Side-chain swaps in a nanobody against a Rhizobiaceae PAS domain-containing protein

An isoleucine in a target loop, where the starting nanobody's CDR1 and CDR3 converge, is the landmark of this site on a PAS domain-containing protein from Rhizobiaceae.

Target sequence, possibly a single domain: MSRSDEERRRLDALYGPALPAGGNGIQPHEMSVSPRSRQKLDQRSAVGLADYLAQLLDLSLSNLFPEIFHLLWIVDEDGDLWFSVQEVIDGSAATIGILPKAVQARPLNLQKLGHPTLIGDQRKLGRIGGELVFDPNDPEGSGRSFCLTNASGRYGLRPGQRMEHLQAVAGKFAENGLHFWLDFQTPRH

Starting nanobody: QVQLVESGGGLVQAGGSLRLSCAASESLSSFFAMGWFRQAPGPEREFVATIFDYGGPTYYRNSVKGRFTISRDNAKNTVYLQMNNMKPEDTAVYYCAAIVLYLGGFITLQAYWGQGTQVTVSS

The predicted pose of the binder on its target:
Amino acid sequence: MSRSDEERRRLDALYGPALPAGGNGIQPHEMSVSPRSRQKLDQRSAVGLADYLAQLLDLSLSNLFPEIFHLLWIVDEDGDLWFSVQEVIDGSAATIGILPKAVQARPLNLQKLGHPTLIGDQRKLGRIGGELVFDPNDPEGSGRSFCLTNASGRYGLRPGQRMEHLQAVAGKFAENGLHFWLDFQTPRH
Amino acid sequence: QVQLVESGGGLVQAGGSLRLSCAASESLSSFFAMGWFRQAPGPEREFVATIFDYGGPTYYRNSVKGRFTISRDNAKNTVYLQMNNMKPEDTAVYYCAAIVLYLGGFITLQAYWGQGTQVTVSS
């Protein structure tokens, strides 16, 4: 067994297999436009993310955070984690703004740079994707204000996804000093 | 850099109306969100109202819903707070705030505050 096969099996066990986008598939703009905020999770980008999250908390905007904060993440075929805020375009090749979680893009004639835009190659294969949201109400009382979910129509909520896959993603954040509580979601029929 | 100037505060009788203005030194489209906060004698500044970019949704503290309206005039770079049916508990210093998200390398959030304008509601 080659080293590449061993690594693939290791990643399959941690995050699940790398599969094409599910759901409604990939929109044409998602093949050609990348978010300006797209970053690979590493020690350096984790500092920037931690600072951003801390500033969100400092705003003291009670009752508004669930409706404004929206971070997308995905684990790619190589096991790298990519993240961005929810950016939008107006048919242009570049971001024109950042959409609050509660605001819908379609009535505004805006297009979201969704989860597929976080994958750099044309196959758009992903292992697991989801969101980071503000929710201070961890049922286990951890005191953590941000919740990691597998809520992605294209790369989350898959029948083969399990809690341990999301726990492995949380472990990747924790290796970089970021600690979130988890809300694992299953597909609904 | 971003400067916010509040105006329109003053004394009003209970049941009366007052309109606050917040003039920004930049186009309102530069801001992710703008809002109003207030501080009465006591420990904390409390949220009053917020308006988001994109002609966007408005949000209100429950105690002011139906009485207060946040709006904006993009041509004047100004956000307004229309306060109707005012009550003595609305007495506070009112602050305008603007939130900017910078997309460069790292995501950076910056909040800008005005100096505040006093609103006093007599019984």
């Amino acid at each position: 067994m080659s080293r590449s096969d061993e690594e693939r099996r290791r990643l399959d066990a941690l995050y699940g297999p790398a599969l094409p986008a599910g759901g409604n598939g990939i929109q044409p703009h998602e093949m050609s436009v990348s978010p300006r905020s797209r970053q690979k999770l590493d020690q350096r980008s984790a500092v920037g993310l931690a600072d951003y999250l801390a500033q969100l908390l400092d705003l003291s905007l009670s009752n508004l955070f669930p409706e404004i904060f929206h971070l997308l993440w995905i684990v790619d075929e190589d096991g790298d984690l990519w993240f961005s805020v929810q950016e939008v375009i107006d048919g242009s090749a570049a971001t024109i703004g950042i959409l609050p979680k509660a605001v819908q893009a379609r009535p505004l004639n805006l297009q979201k740079l969704g989860h597929p835009t976080l994958i750099g190659d044309q196959r758009k294969l992903g292992r697991i994707g989801g969101e980071l949201v503000f929710d201070p109400n961890d049922p286990e009382g951890s005191g953590r204000s941000f919740c990691l979910t597998n809520a992605s129509g294209r790369y989350g909520l898959r029948p083969g996804q399990r809690m341990e896959h999301l726990q492995a993603v949380a472990g990747k954040f924790a290796e970089n000093g970021l600690h979130f509580w988890l809300d694992f979601q299953t597909p609904r029929h | 850099q971003v400067q916010l100037v509040e105006s329109g505060g003053g004394l009003v009788q209970a049941g009366g109306s007052l309109r606050l203005s917040c003039a920004a030194s930049e186009s309102l489209s530069s801001f992710f969100a703008m809002g109003w906060f207030r501080q009465a004698p006591g420990p904390e500044r409390e949220f009053v109202a917020t308006i988001f970019d994109y002609g966007g949704p408005t949000y209100y503290r429950n105690s002011v819903k139906g009485r207060f309206t946040i709006s904006r005039d993009n041509a004047k770079n100004t956000v307004y707070l229309q306060m109707n049916n005012m009550k003595p508990e609305d007495t506070a210093v009112y602050y305008c705030a603007a939130i900017v998200l910078y997309l460069g390398g790292f995501i950076t959030l910056q909040a800008y505050w005005g100096q505040g304008t006093q609103v006093t509601v007599s019984s």

All structures, and all gains, losses and neutral effects, are computed rather than measured. Numbering is sequential along each chain and follows no antibody scheme. Swaps are always in the binder, and each mutant is built from and compared with the incumbent, the best design so far.

Initially, binder F32, L101 and L103 meet that isoleucine, target I98. CDR3 also lies along a helix bearing target Y52 and Q55, while CDR2 and the framework cover neighboring loops.

Mutant 1. T50D+Y59H+L109G is a predicted loss for binding. In CDR3, G109 keeps the backbone hydrogen bond to target Q55 but gives up leucine's packing against target Y52, Q55, L56 and L59. In CDR2, D50 and H59 only graze target L64, and the hydrogen bond to target E67 disappears. The nanobody also shifts, and no swap can be blamed alone.

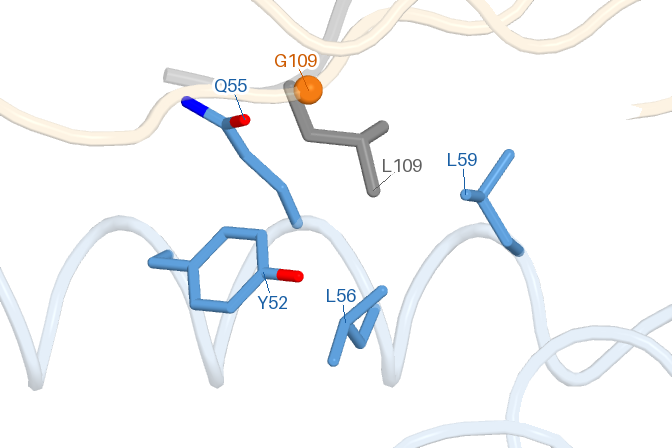
L109G beside target Y52, Q55, L56 and L59, with the old side chain gray, the new one orange and target residues blue. The close-ups each come from a single predicted structure, whose polar contacts are dashed; only those that persist from model to model count as bonds in the text.

Mutant 2. A33Q+Y54I+F106G gives a predicted affinity gain and becomes the incumbent. In CDR2, Y54 touches target L99, L108 and L110, whereas I54 nestles among target V88, G97 through P100, and L110. A compact, branched side chain may fit this largely nonpolar patch better, although its contribution is not isolated. Q33 in CDR1 brushes target L61, and G106 in CDR3 sheds phenylalanine's contacts with target R44, S45 and G48.

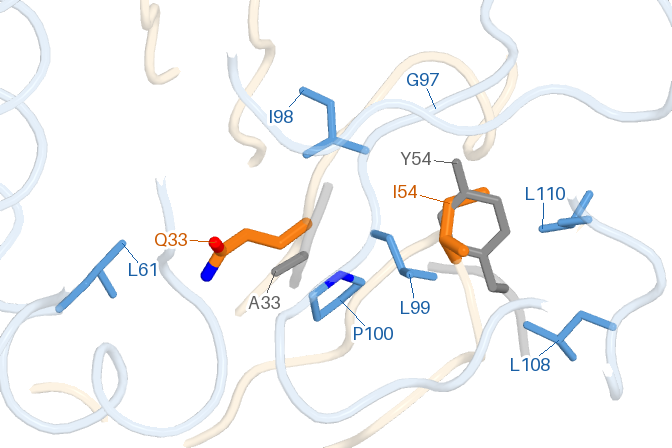
A33Q+Y54I with target L61, G97 through P100, L108 and L110.

Mutant 3. I107F+L109F weakens the modelled interaction with the target. Both CDR3 positions keep their partners and F107 adds target F83, while binder I54 leaves target L110. The rings may be awkward to accommodate, but the contacts do not clearly explain the loss.

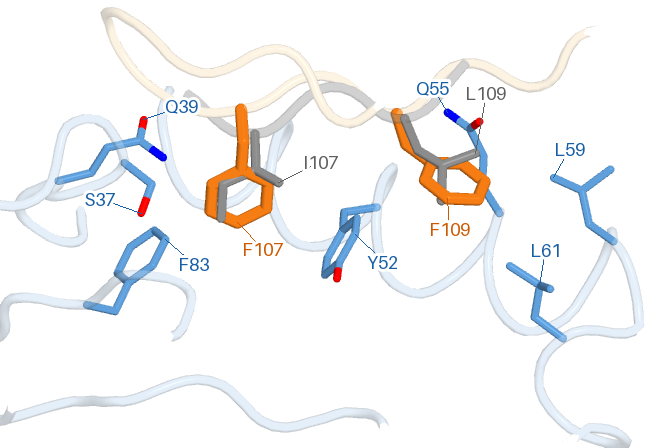
I107F+L109F with target S37, Y52, Q55, L59 and F83.

Mutant 4. G55K+L103S is predicted to be a large loss for binding. L103 in CDR3 rests against target R36, V85, E87 and I98, whereas serine holds no lasting contact. K55 in CDR2 remains peripheral, near target L108, and the binder repositions. Lost leucine packing is a plausible cause, though the swaps are not separated here.

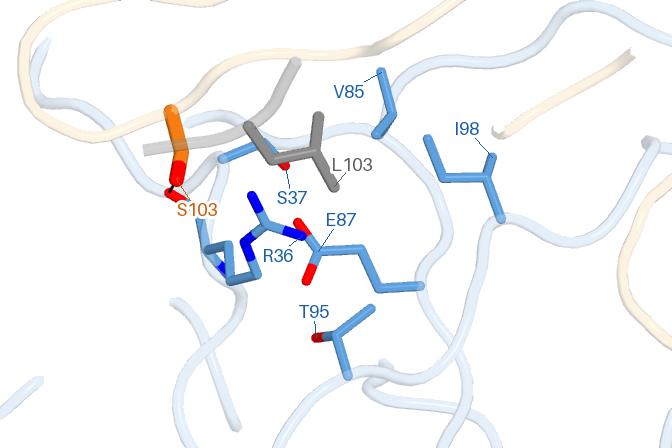
L103S with target R36, V85, E87 and I98.

Mutant 5. L103D+G106N+A111G gives a large predicted affinity loss. D103 retains none of leucine's packing, and the pose changes. Elsewhere in CDR3, N106 reaches target R44 and G111 makes a backbone hydrogen bond to target Q55, apparently without compensating. Despite its negative charge, D103 does not pair with target R36.

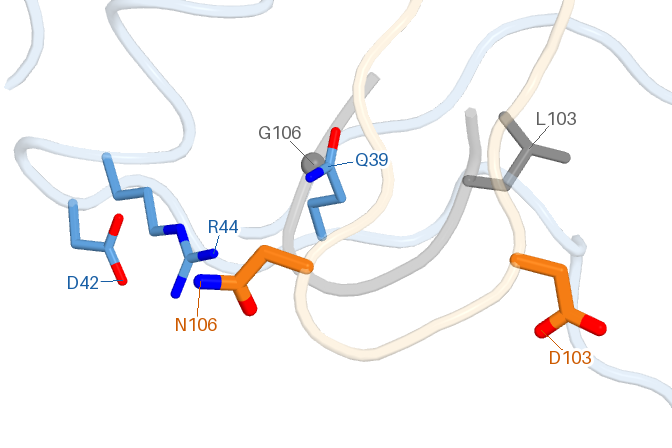
L103D+G106N with target Q39, D42 and R44, the old binder superimposed on the new pose.

Mutant 6. L103R greatly weakens the computed interaction. Arginine exchanges leucine's packing for a hydrogen bond to the backbone of target R36. The nanobody moves, and its I54 loses target P100 and L110. This single swap shows the sensitivity of position 103 and suggests that a polar link cannot replace nonpolar packing there.

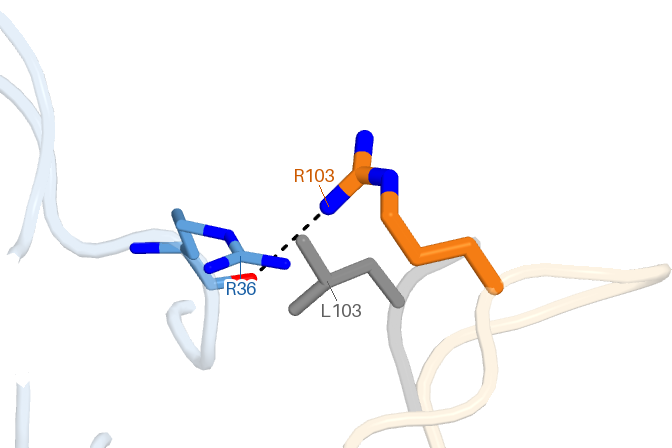
L103R with target R36, the old binder superimposed on the new pose.

Mutant 7. G104D is a predicted gain for binding and is carried forward. Glycine at this CDR3 position scarcely reaches target R36, whereas aspartate forms a salt bridge with it. Binder I107 also picks up target F83. Charge pairing probably explains the benefit, with the neighboring binder L103 left in place.

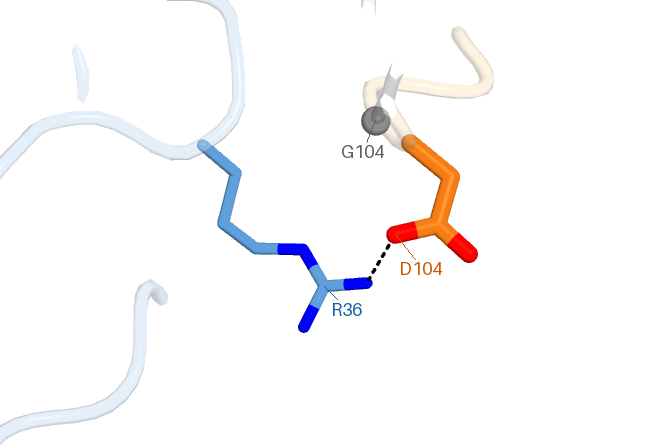
G104D with target R36.

Mutant 8. I99W+L101K+L109N brings a steep fall in predicted affinity. Within CDR3, K101 trades packing on target Y52 and I98 for contact with target G97 and a hydrogen bond to the backbone of target I96. Of leucine's partners, N109 keeps only target Y52, while W99 still meets target L59. The pose alters, plausibly because polar residues replace two hydrophobic anchors.

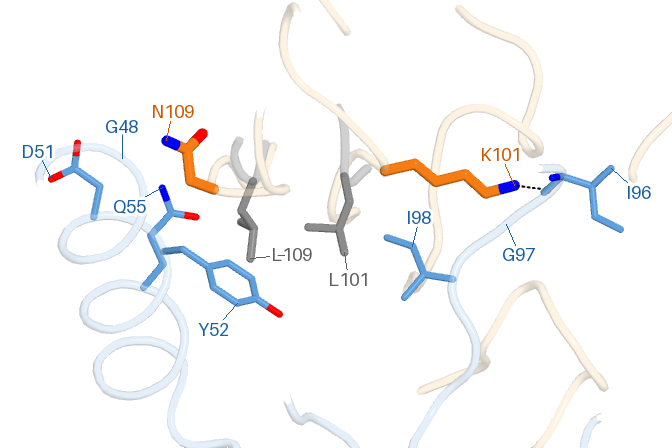
L101K+L109N with target Y52, Q55, I96, G97 and I98.

Mutant 9. Y59K+I99M strengthens the modelled interaction, and both swaps join the incumbent. Binder Y59 lies against target L64, E67 and I68, whereas K59 meets target F65 and forms a salt bridge with target E67. M99 gives up packing on target L59 and only skims target L61 and N63. The new charge pair seems the likelier contributor, but neither swap is tested alone.

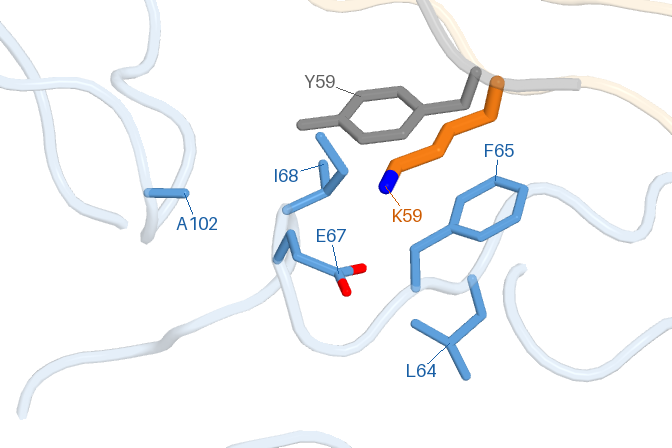
Y59K with target L64, F65, E67 and I68.

Mutant 10. F32M is a computed loss for binding. The CDR1 phenylalanine leans on target I98, while methionine finds no stable partner. A rigid ring may hold this contact better than a flexible chain of similar hydrophobicity.

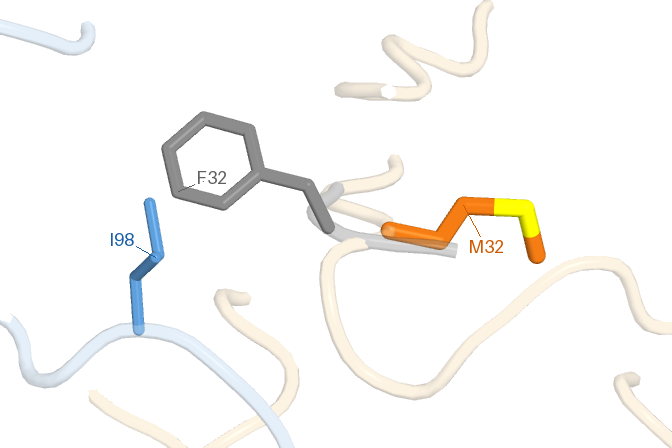
F32M with target I98.

Mutant 11. S29E+L101D+D104A gives a large predicted affinity loss. A104 cannot form the salt bridge with target R36. D101 stays against target Y52 and I98 and adds a hydrogen bond to the tyrosine, but placing a carboxylate in this nonpolar setting probably carries a desolvation cost. Position 29 in CDR1 has no persistent contact before or after.

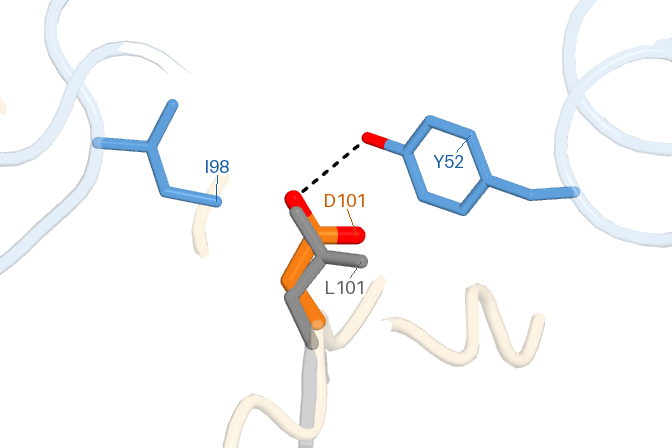
L101D with target Y52 and I98.

Mutant 12. L109V leaves the predicted interaction about the same, so the incumbent keeps leucine. Valine preserves packing on target Y52 and the backbone hydrogen bond to target Q55. Its lost packing on that glutamine, and the separation of binder I107 from target F83, appear to cost little.

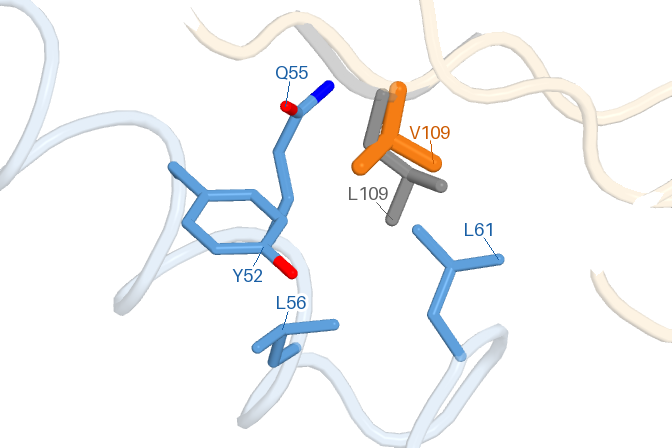
L109V with target Y52, Q55, L56 and L61.

Mutant 13. I54L+D104S is expected to be a loss for binding. L54 keeps target G97, L99 and L110 but misses target V88, I98 and P100. S104 merely grazes target R36, with no salt bridge. Poorer shape matching, the missing charge or both may be responsible.

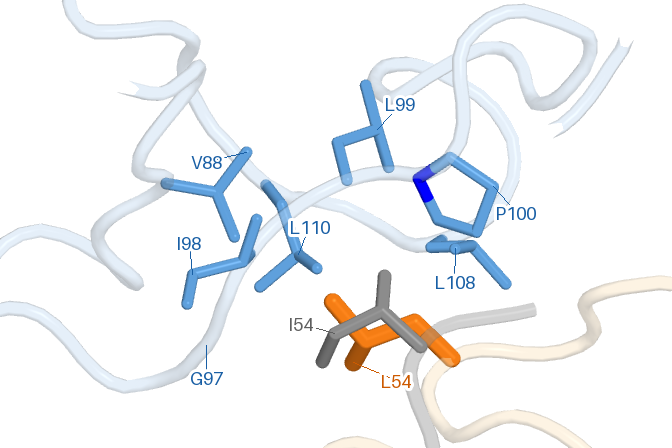
I54L with target V88, G97 through P100, and L110.

Mutant 14. L103V produces a sharp drop in predicted affinity. In this incumbent, leucine spans target R36, S37, E87 and I98, whereas valine reaches only target S37. Binder I54 and P57 also lose contacts. Hydrophobicity alone seems insufficient at 103, where leucine's reach and shape probably matter too.

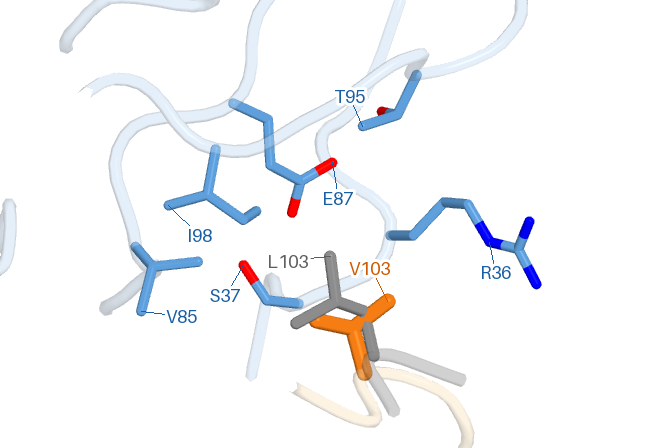
L103V with target R36, S37, E87 and I98.

Mutant 15. F52W+G55M+K59M greatly weakens the modelled interaction. In CDR2, W52 adds target P100 to its contact with target I68, and M55 settles against target L108. M59 touches target L64, E67 and I68 but forfeits the salt bridge. Binder F32 also loses target I98, so the missing charge and packing disturbed by added bulk may both contribute.

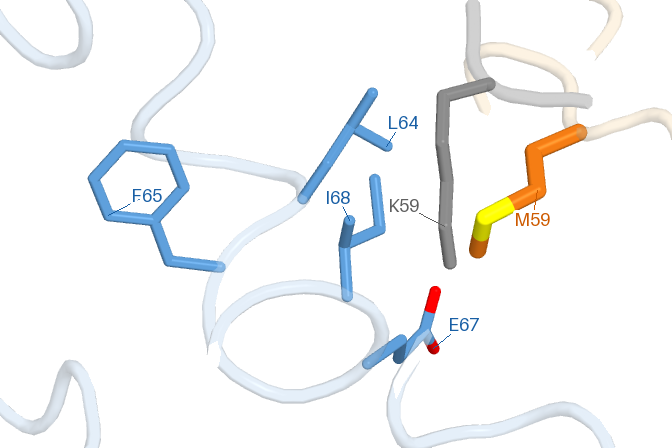
K59M with target L64, F65, E67 and I68.

The best design overall is mutant 9, which carries A33Q+Y54I+Y59K+I99M+G104D+F106G relative to the start. It is predicted to bind far better than the starting nanobody, and its interface is modelled with confidence.

Final nanobody: QVQLVESGGGLVQAGGSLRLSCAASESLSSFFQMGWFRQAPGPEREFVATIFDIGGPTKYRNSVKGRFTISRDNAKNTVYLQMNNMKPEDTAVYYCAAMVLYLDGGITLQAYWGQGTQVTVSS

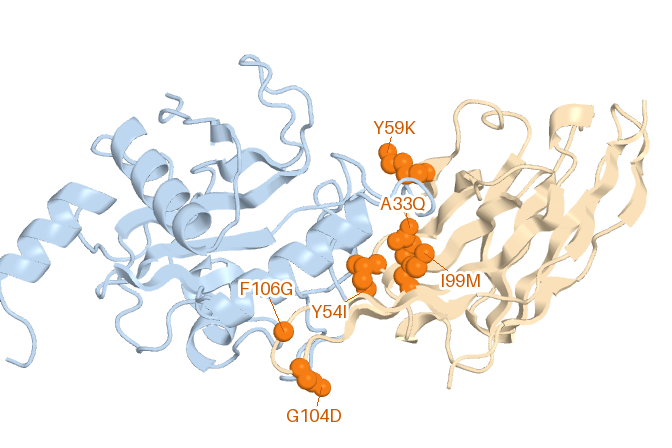
The final complex, with the target pale blue, the binder pale orange and side chains that differ from the start as orange spheres.

For this target, the predictions favor closely fitted nonpolar side chains around target I98, supported by complementary charges. Binder L103 is the clearest requirement, since every replacement tried accompanies a large predicted loss, and F32 is preferred over methionine. Combined swaps also point to isoleucine at 54 for the target G97 to P100 loop and leucine at 101 between target Y52 and I98. Against the helix, aliphatic residues appear suitable at binder 107 and 109, with leucine or valine serving at 109.

The favored charges are binder D104 opposite target R36 and, on less direct evidence, binder K59 opposite target E67. The predictions argue against removing these salt bridges, shortening L103, making the hydrophobic anchors polar, or placing phenylalanine at both 107 and 109.